Researcher: This site mixes charged side chains with aromatic and aliphatic ones, largely on strands, so a binder has to pair charges while covering greasy surface. The target is small ribosomal subunit protein bS6 from Candidatus Saccharibacteria.

Target sequence: MEYELTVLIHPDLESDLEKPLTKVRELIKSTGGTIKNEDVWGKKKLAYRIKKEDFAVYVCFEVELPADAPLKISNTLNITDEVLRYLLVKVDEKERKALAAAKKNAGEDSEEE

Starting nanobody, numbered sequentially rather than by an antibody scheme: EVQLVESGGGVVQPGGSLRLSCAASGSIFRILDMAWYRQAPGKQRELVALIDALGSIKSADSVKGRFTISRVNAKDTVYLQMNSLRPEDTALYYCYMEILRRRRAYDYWGQGTLVTVSS

Predicted starting complex, target first:
């Protein structure tokens, strides 16, 4: 099953992201998951405070997970202090096709400039 | 370019209802959060209701039971059903979306739609 995992990491860790990212990577792998892509988007000011923080570092993972992994990942991330928030969204076939079409259009806009 | 298009504001009597809508247009990969904020004269902008990509909802205590947020992902649209309106709900209402594009998260805001509750 393909999932998109977005994690919001505590802003104080911006200078040492490998620590929290290693925890997330090991969590995914330990549940039998495979990381297809990992993308650090950087620090962003939040539109609302999360756990008294005004900023977070966004990291997006594309993962393949076995059926029992999503609950295990969620339970662990809920108690992971370095992670302010996460969204683990299952990608279905219809949504995947729609996202692929949108991503193809957005790919022309995503050049490093 | 992504743009948010709002509609549904107006003047209504106390106890009345309005339905706000806001649609995103442009190059969109995924919308994480959709929300409505409001700002009354002389006050700070406040969150009214938010619905995330999983359908989880947060609402201000002052509107619980009266306002219902919903989203239709296929249309990239968020709605706010406002019932039992009170004069203190008078404000400029802003659509907000957090949208993923170009491998970044961006905040987009509508221009605002005025809701006036008066007899």
């Amino acid at each position: 099953m393909e999932y998109e995992l977005t994690v919001l990491i505590h802003p104080d860790l911006e200078s040492d992201l490998e620590k929290p990212l290693t925890k997330v990577r090991e969590l995914i792998k330990s549940t039998g998951g495979t990381i297809k892509n990992e993308d650090v988007w950087g620090k962003k000011k939040l539109a609302y405070r999360i756990k008294k923080e005004d900023f977070a570092v966004y990291v997006c993972f594309e993962v393949e997970l076995p059926a029992d992994a999503p609950l295990k990942i969620s339970n662990t991330l809920n108690i992971t202090d370095e992670v302010l928030r996460y969204l683990l969204v299952k990608v279905d076939e219809k949504e995947r096709k729609a996202l692929a079409a949108a991503k193809k259009n957005a790919g022309e806009d995503s050049e490093e400039e | 370019e992504v743009q948010l298009v709002e509609s549904g504001g107006g003047v209504v009597q106390p106890g009345g209802s309005l339905r706000l809508s806001c649609a995103a247009s442009g190059s969109i990969f995924r919308i994480l959060d959709m929300a409505w904020y409001r700002q009354a004269p002389g006050k700070q902008r406040e969150l009214v209701a938010l619905i995330d990509a999983l359908g989880s909802i947060k609402s201000a205590d002052s509107v619980k039971g009266r306002f219902t947020i919903s989203r239709v992902n296929a249309k990239d649209t968020v709605y706010l059903q406002m019932n039992s309106l009170r004069p203190e709900d008078t404000a400029l209402y802003y659509c907000y979306m957090e949208i993923l594009r170009r491998r970044r998260a961006y905040d987009y805001w509508g221009q605002g739609t005025l809701v006036t509750v008066s007899s």

Modeller: Every structure and outcome here is a computed prediction, and no binding has been measured.

Researcher: In CDR3, the binder's Glu98 forms a salt bridge with target Lys44 and lies against target Tyr58, hydrogen bonding to it. What does E98D do?

Modeller: It is disfavored by the calculation, so the starting design remains the incumbent, the best so far. The variant cannot be placed reliably. Aspartate keeps the charge but is one methylene shorter, perhaps too short to reach both partners.

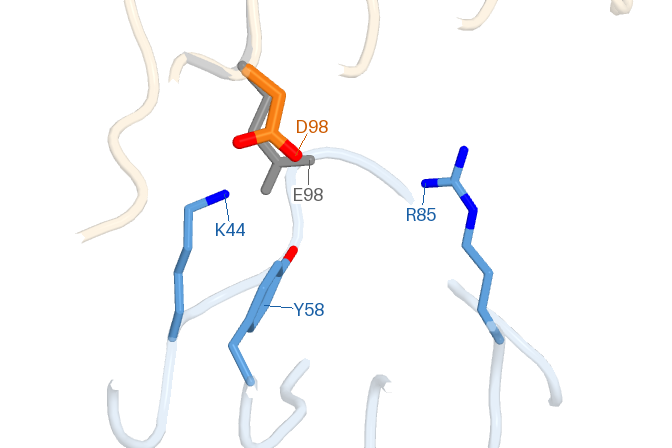
E98D near target Lys44, Tyr58 and Arg85, with the old side chain gray, the new one orange and target residues blue. Only one of the repeated predictions is pictured each time, with dashes for its possible hydrogen bonds; the discussion ignores those that don't recur across predictions.

Researcher: Asp107, also in CDR3, pairs with the same target lysine. How does D107R fare?

Modeller: The calculation strongly disfavors it and finds no dependable pose. Reversing the charge probably turns attraction to Lys44 into repulsion.

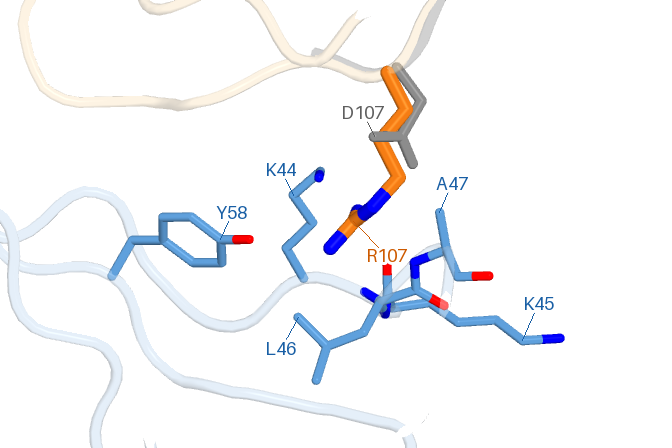
D107R near target Lys44, Ala47 and Tyr58.

Researcher: In CDR1, Asp33 hydrogen bonds to target Tyr48 and forms a salt bridge with target Arg85. What about D33N?

Modeller: This is disfavored, and the binding mode becomes uncertain. Asparagine has a similar shape but no charge, which these surroundings seem to need.

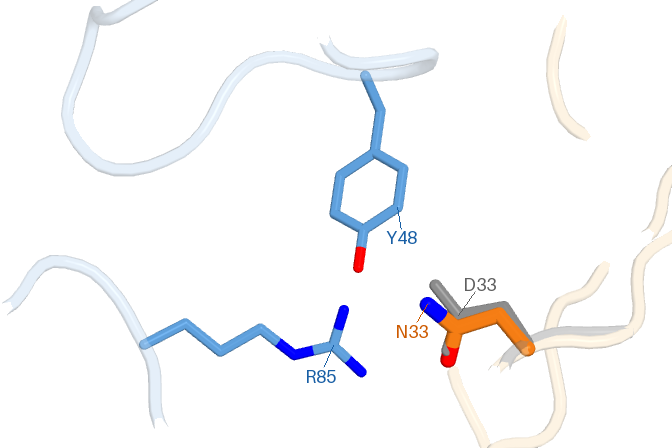
D33N with target Tyr48 and Arg85.

Researcher: Take F29R, L50I and D107Q together. Phe29 in CDR1 rests on target Leu99, Leu50 in CDR2 touches target Tyr48, and Asp107 pairs with target Lys44.

Modeller: The combination is disfavored and has no trustworthy placement. Losing the Lys44 salt bridge is a plausible cause, but the substitutions cannot be judged separately.

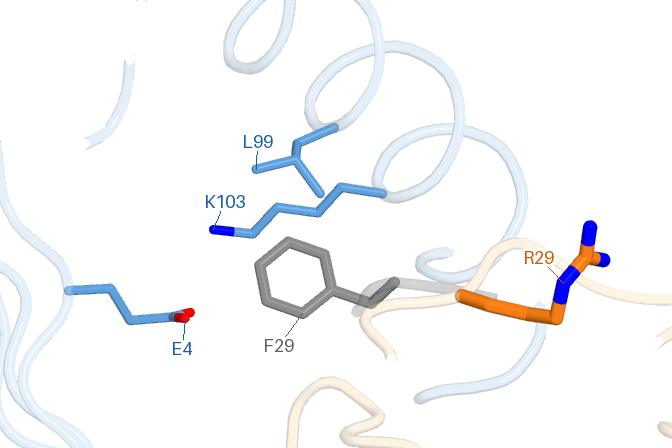
F29R near target Glu4, Leu99 and Lys103.

Researcher: And F29Q alone, replacing that ring against target Leu99?

Modeller: The calculation favors it, making it the incumbent. Gln29 still touches Leu99 and adds a hydrogen bond to target Glu4. Elsewhere, binder Asp52 meets target Leu87, and binder Glu98 gains a salt bridge to target Arg85. An amide may suit this spot because it can both cover the leucine and donate to the acid.

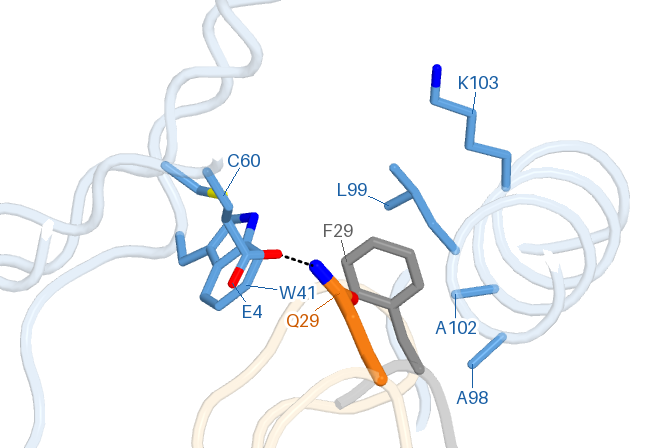
F29Q near target Glu4 and Leu99.

Researcher: Arg104 in CDR3 only grazes target Trp41. What happens with R104F?

Modeller: It is strongly disfavored, with no reliable pose. So slight a contact does not explain that. The loop's shape or positive charge may matter.

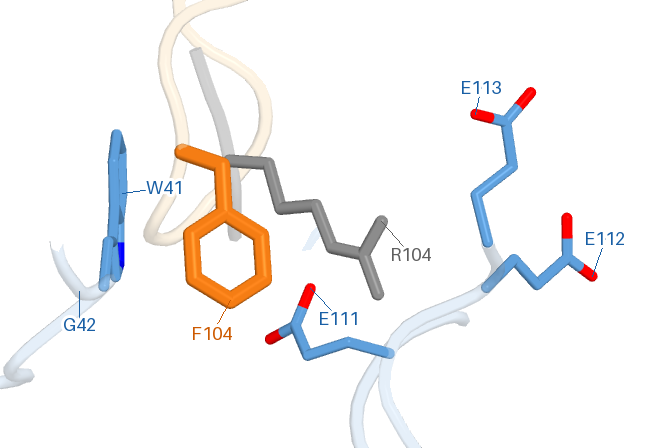
R104F near target Trp41, Glu111 and Glu112.

Researcher: Binder Asp33 still engages target Tyr48 and Arg85. How about D33T?

Modeller: The calculation disfavors it. Threonine hydrogen bonds to Arg85 but loses the salt bridge and the Tyr48 bond. Binder Tyr37 gains a bond to target Ala47's backbone, while binder Leu54 leaves target Val89. In this setting, a hydroxyl seems a poor exchange for the carboxylate.

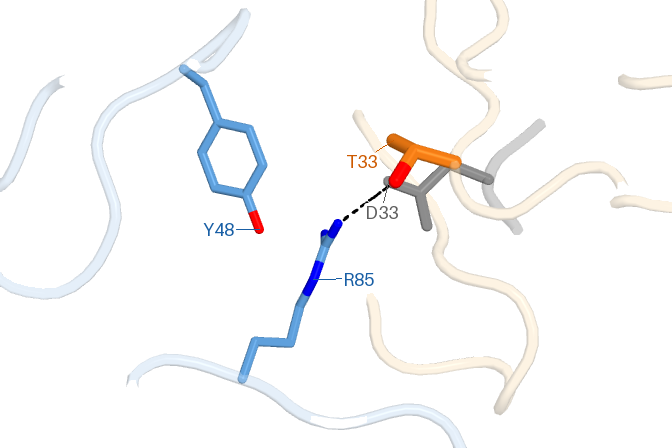
D33T with target Tyr48 and Arg85.

Researcher: In the incumbent, CDR3's Arg102 forms a salt bridge with target Asp109. What does R102G give?

Modeller: A strongly disfavored variant whose position on the target is unclear. Glycine removes the charge and adds backbone freedom, and either could unsettle the loop.

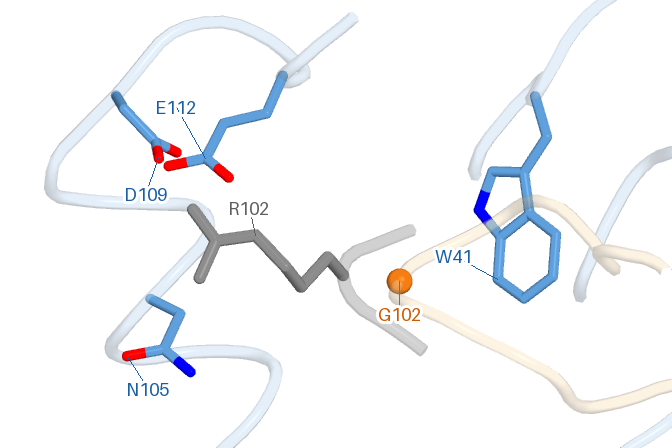
R102G near target Asn105, Asp109 and Glu112.

Researcher: And R102K, at that same contact with target Asp109?

Modeller: It is neither favored nor disfavored, so the incumbent stays. Lysine hardly reaches Asp109, and binder Glu98 loses its bridge to target Arg85. The Asp109 pairing therefore looks dispensable, and glycine's cost more likely reflects flexibility or overall charge.

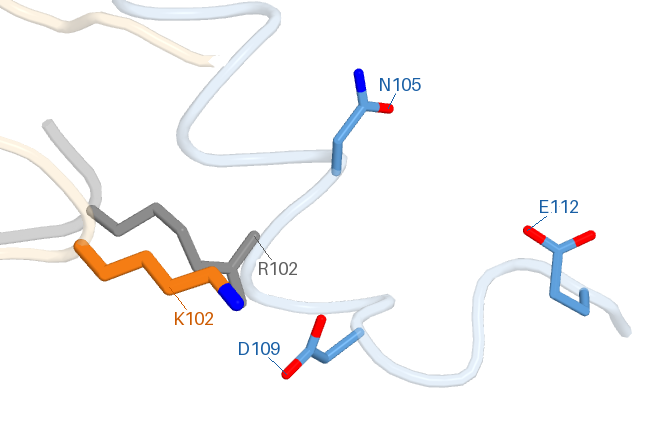
R102K near target Asn105, Asp109 and Glu112.

Researcher: Consider D33T, L54Y and R104K together. Asp33 engages target Tyr48 and Arg85, Leu54 in CDR2 covers target Leu87, Leu88 and Val89, and Arg104 brushes target Trp41.

Modeller: This set is favored by the calculation, and all three substitutions enter the incumbent. The pose shifts. Tyr54 lies against target Tyr86 and Leu87 and hydrogen bonds to Leu88's backbone. Thr33 bonds to both Tyr48 and Arg85, while Lys104 stays marginal.

Binder Leu32 gains target Leu8 and Arg85, and binder Tyr37 bonds to target Ala47's backbone, but the contacts that binder Asp52 and Glu98 gained with F29Q go. Since D33T was disfavored alone, the new pose may be what accommodates it. No single substitution can take the credit.

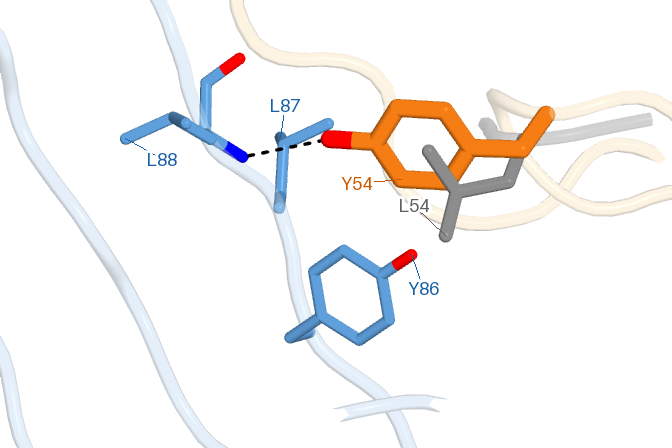
L54Y beside target Tyr86, Leu87 and Leu88.

Researcher: Binder Asp107 still pairs with target Lys44. What is the outcome for D107I?

Modeller: The calculation strongly disfavors it, leaving the pose in doubt. Isoleucine offers the lysine no partner, which suggests that losing the acid is costly even without repulsion.

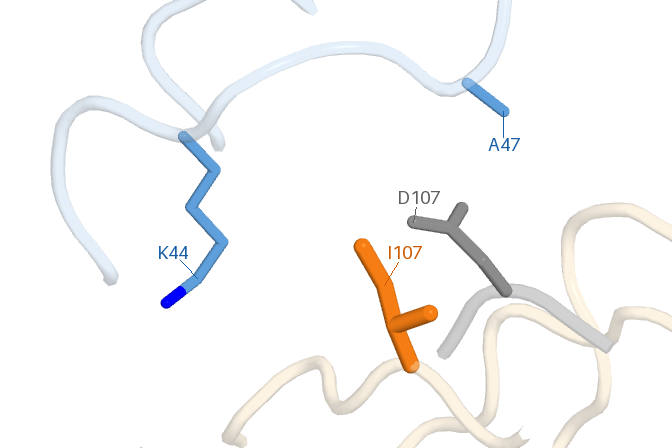
D107I near target Lys44 and Ala47.

Researcher: What about L32V, Y54G and R102Y together? Leu32 in CDR1 touches target Leu8 and Arg85, Tyr54 holds target Tyr86 through Leu88, and Arg102 skims target Ala102, Asp109 and Glu111.

Modeller: They are strongly disfavored, and no convincing complex emerges. Two side chains shrink and a charge disappears, so lost surface contact is a likely contributor, though the blame cannot be divided.

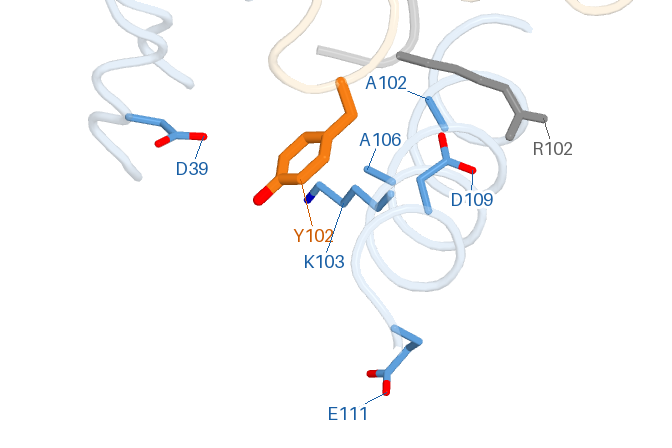
R102Y near target Ala102, Asp109 and Glu111.

Researcher: Y54K alone replaces the ring that meets target Tyr86, Leu87 and Leu88's backbone. How does it compare?

Modeller: It too is strongly disfavored. Lysine keeps only Leu87. Binder Leu32 loses target Leu8 and Arg85, and binder Asp52 no longer lies against Arg85. Binder Gln29 regains its bond to target Glu4, but binder Arg103 comes close to the like-charged target Lys103. The tyrosine probably helps seat neighboring residues as well as making its own contacts.

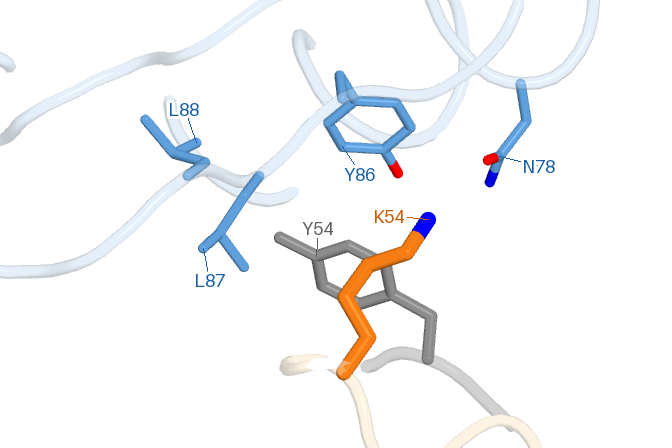
Y54K beside target Tyr86, Leu87 and Leu88.

Researcher: Arg30 in CDR1 forms salt bridges with target Glu4 and Glu95 and touches target Val89. What does R30K change?

Modeller: The calculation is about indifferent, and arginine stays. Lysine keeps those contacts and also leans on Glu95, so either long, positive side chain appears to serve.

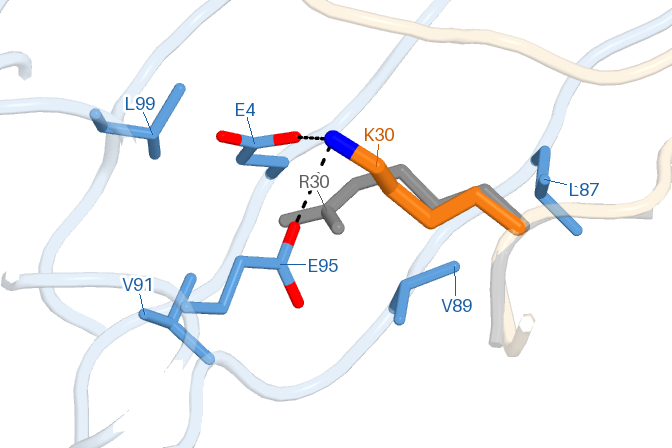
R30K near target Glu4, Val89 and Glu95.

Researcher: How does R102K fare in this incumbent, where the arginine only skims target Ala102, Asp109 and Glu111?

Modeller: Again it comes out about level and is not adopted. Lysine makes no lasting target contact, consistent with this position needing no specific partner.

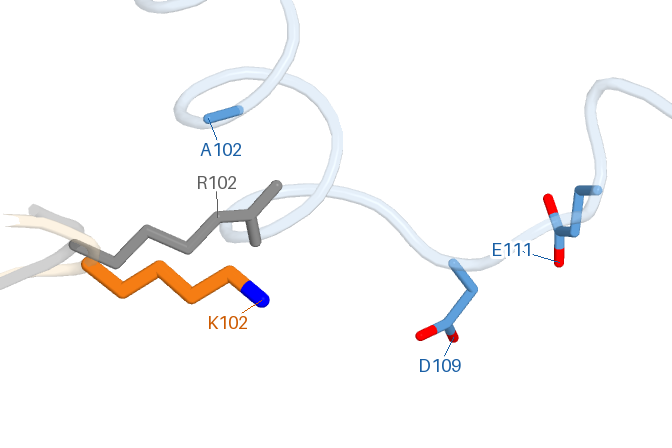
R102K near target Ala102, Asp109 and Glu111.

Researcher: Binder Thr33 hydrogen bonds to target Tyr48 and Arg85 and rests against the tyrosine. What about T33S?

Modeller: There is no clear preference, so threonine remains. Serine only brushes those residues, and binder Tyr96 and Glu98 lose their contacts with Tyr48. These losses do not explain the tie, but they suggest that position 33 contributes less in this pose.

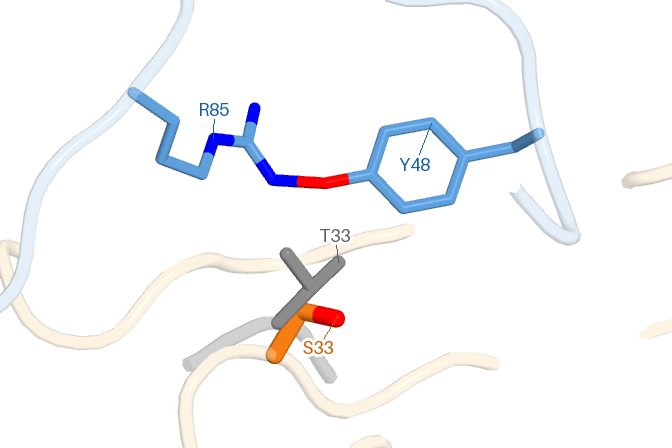
T33S with target Tyr48 and Arg85.

Researcher: Binder Glu98 pairs with target Lys44 and lies against target Tyr48 and Tyr58, hydrogen bonding to both. What does E98K do?

Modeller: It is strongly disfavored by the calculation, with no settled pose. A positive charge probably repels Lys44 and cannot accept the tyrosines' hydrogen bonds. Together with E98D, this suggests that both charge and reach matter.

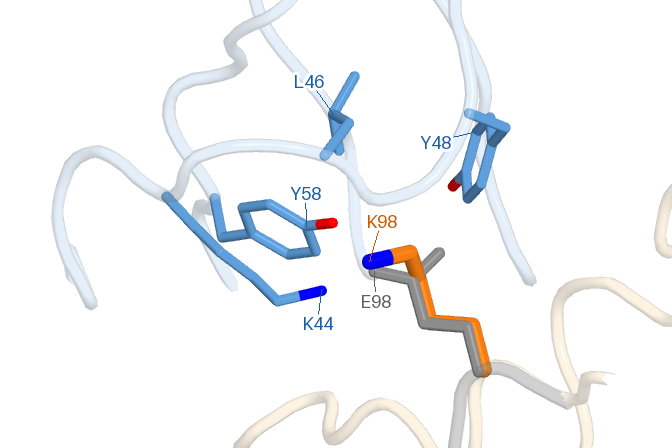
E98K near target Lys44, Tyr48 and Tyr58.

Researcher: Leu50 in CDR2 sits against target Tyr48. How does L50P turn out?

Modeller: The calculation favors it, and it becomes the incumbent. Proline keeps that contact, and the binder's framework Leu47 joins it. Binder Thr33 and Glu98 lose their hydrogen bonds to Tyr48, and binder Tyr96 loses touch with it. The compact proline may let the tyrosine settle against nonpolar framework surface, though the contacts alone do not establish why it gains.

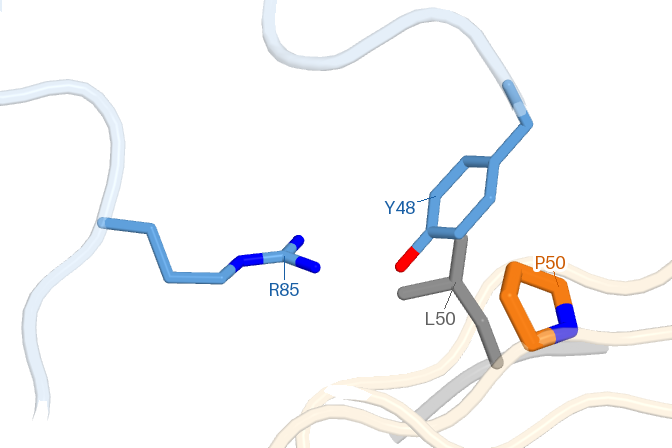
L50P near target Tyr48 and Arg85.

Researcher: Ala105 in CDR3 lies against target Lys44 and Tyr58. What about A105M?

Modeller: That variant is strongly disfavored and cannot be positioned with confidence. Methionine probably overfills the space, crowding the lysine that binder Glu98 and Asp107 share.

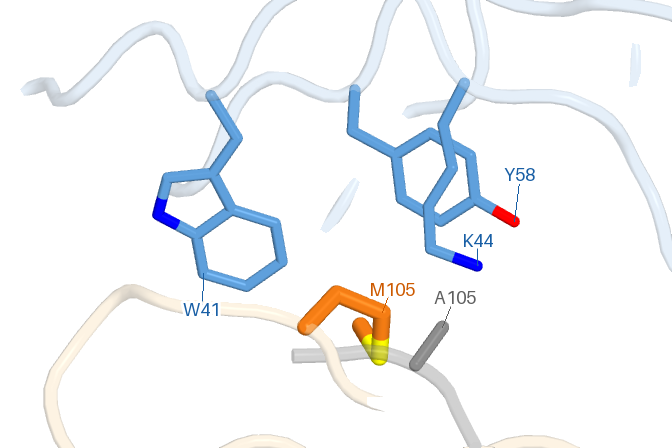
A105M near target Trp41, Lys44 and Tyr58.

Researcher: Which design is best overall?

Modeller: The one carrying F29Q, D33T, L50P, L54Y and R104K. The calculation strongly favors it over the start and is confident in its interface.

Final sequence: EVQLVESGGGVVQPGGSLRLSCAASGSIQRILTMAWYRQAPGKQRELVAPIDAYGSIKSADSVKGRFTISRVNAKDTVYLQMNSLRPEDTALYYCYMEILRRRKAYDYWGQGTLVTVSS

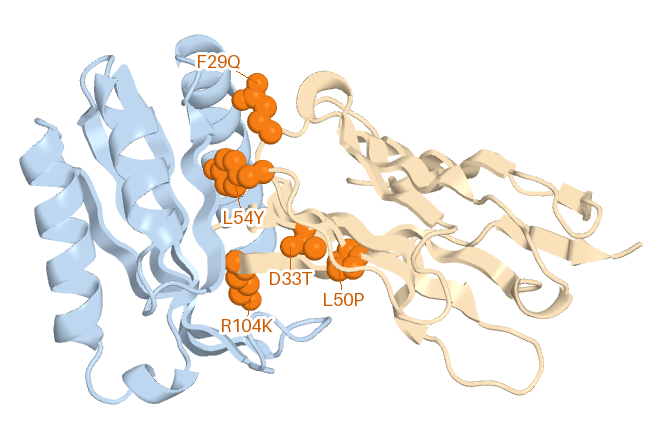
The final complex, with the target pale blue, the binder pale orange and side chains that differ from the start as orange spheres.

Researcher: What does this target want from a binder?

Modeller: The predictions favor acids around target Lys44, namely glutamate at binder position 98 and aspartate at 107, with a small alanine at 105. They favor tyrosine at 54 against target Tyr86 and Leu88's backbone, proline at 50 beside target Tyr48, and arginine or lysine at 30 facing target Glu4 and Glu95. Glutamine is preferred to phenylalanine at 29, although its contacts do not persist. Position 33, near target Arg85, depends on context: aspartate in the earlier pose, threonine or serine after the shift.

Binder Leu100 covers target Thr6, Trp41, Tyr58 and Leu87, binder Arg103 pairs with target Asp39, and binder Asp52 with target Arg85, but no variant tests them.

The predictions argue against removing or reversing the acids at Lys44, shortening Glu98, adding bulk at 105 or putting lysine at 54. They also disfavor glycine at 102 and phenylalanine at 104, so even a loosely contacting CDR3 residue may not be free to change.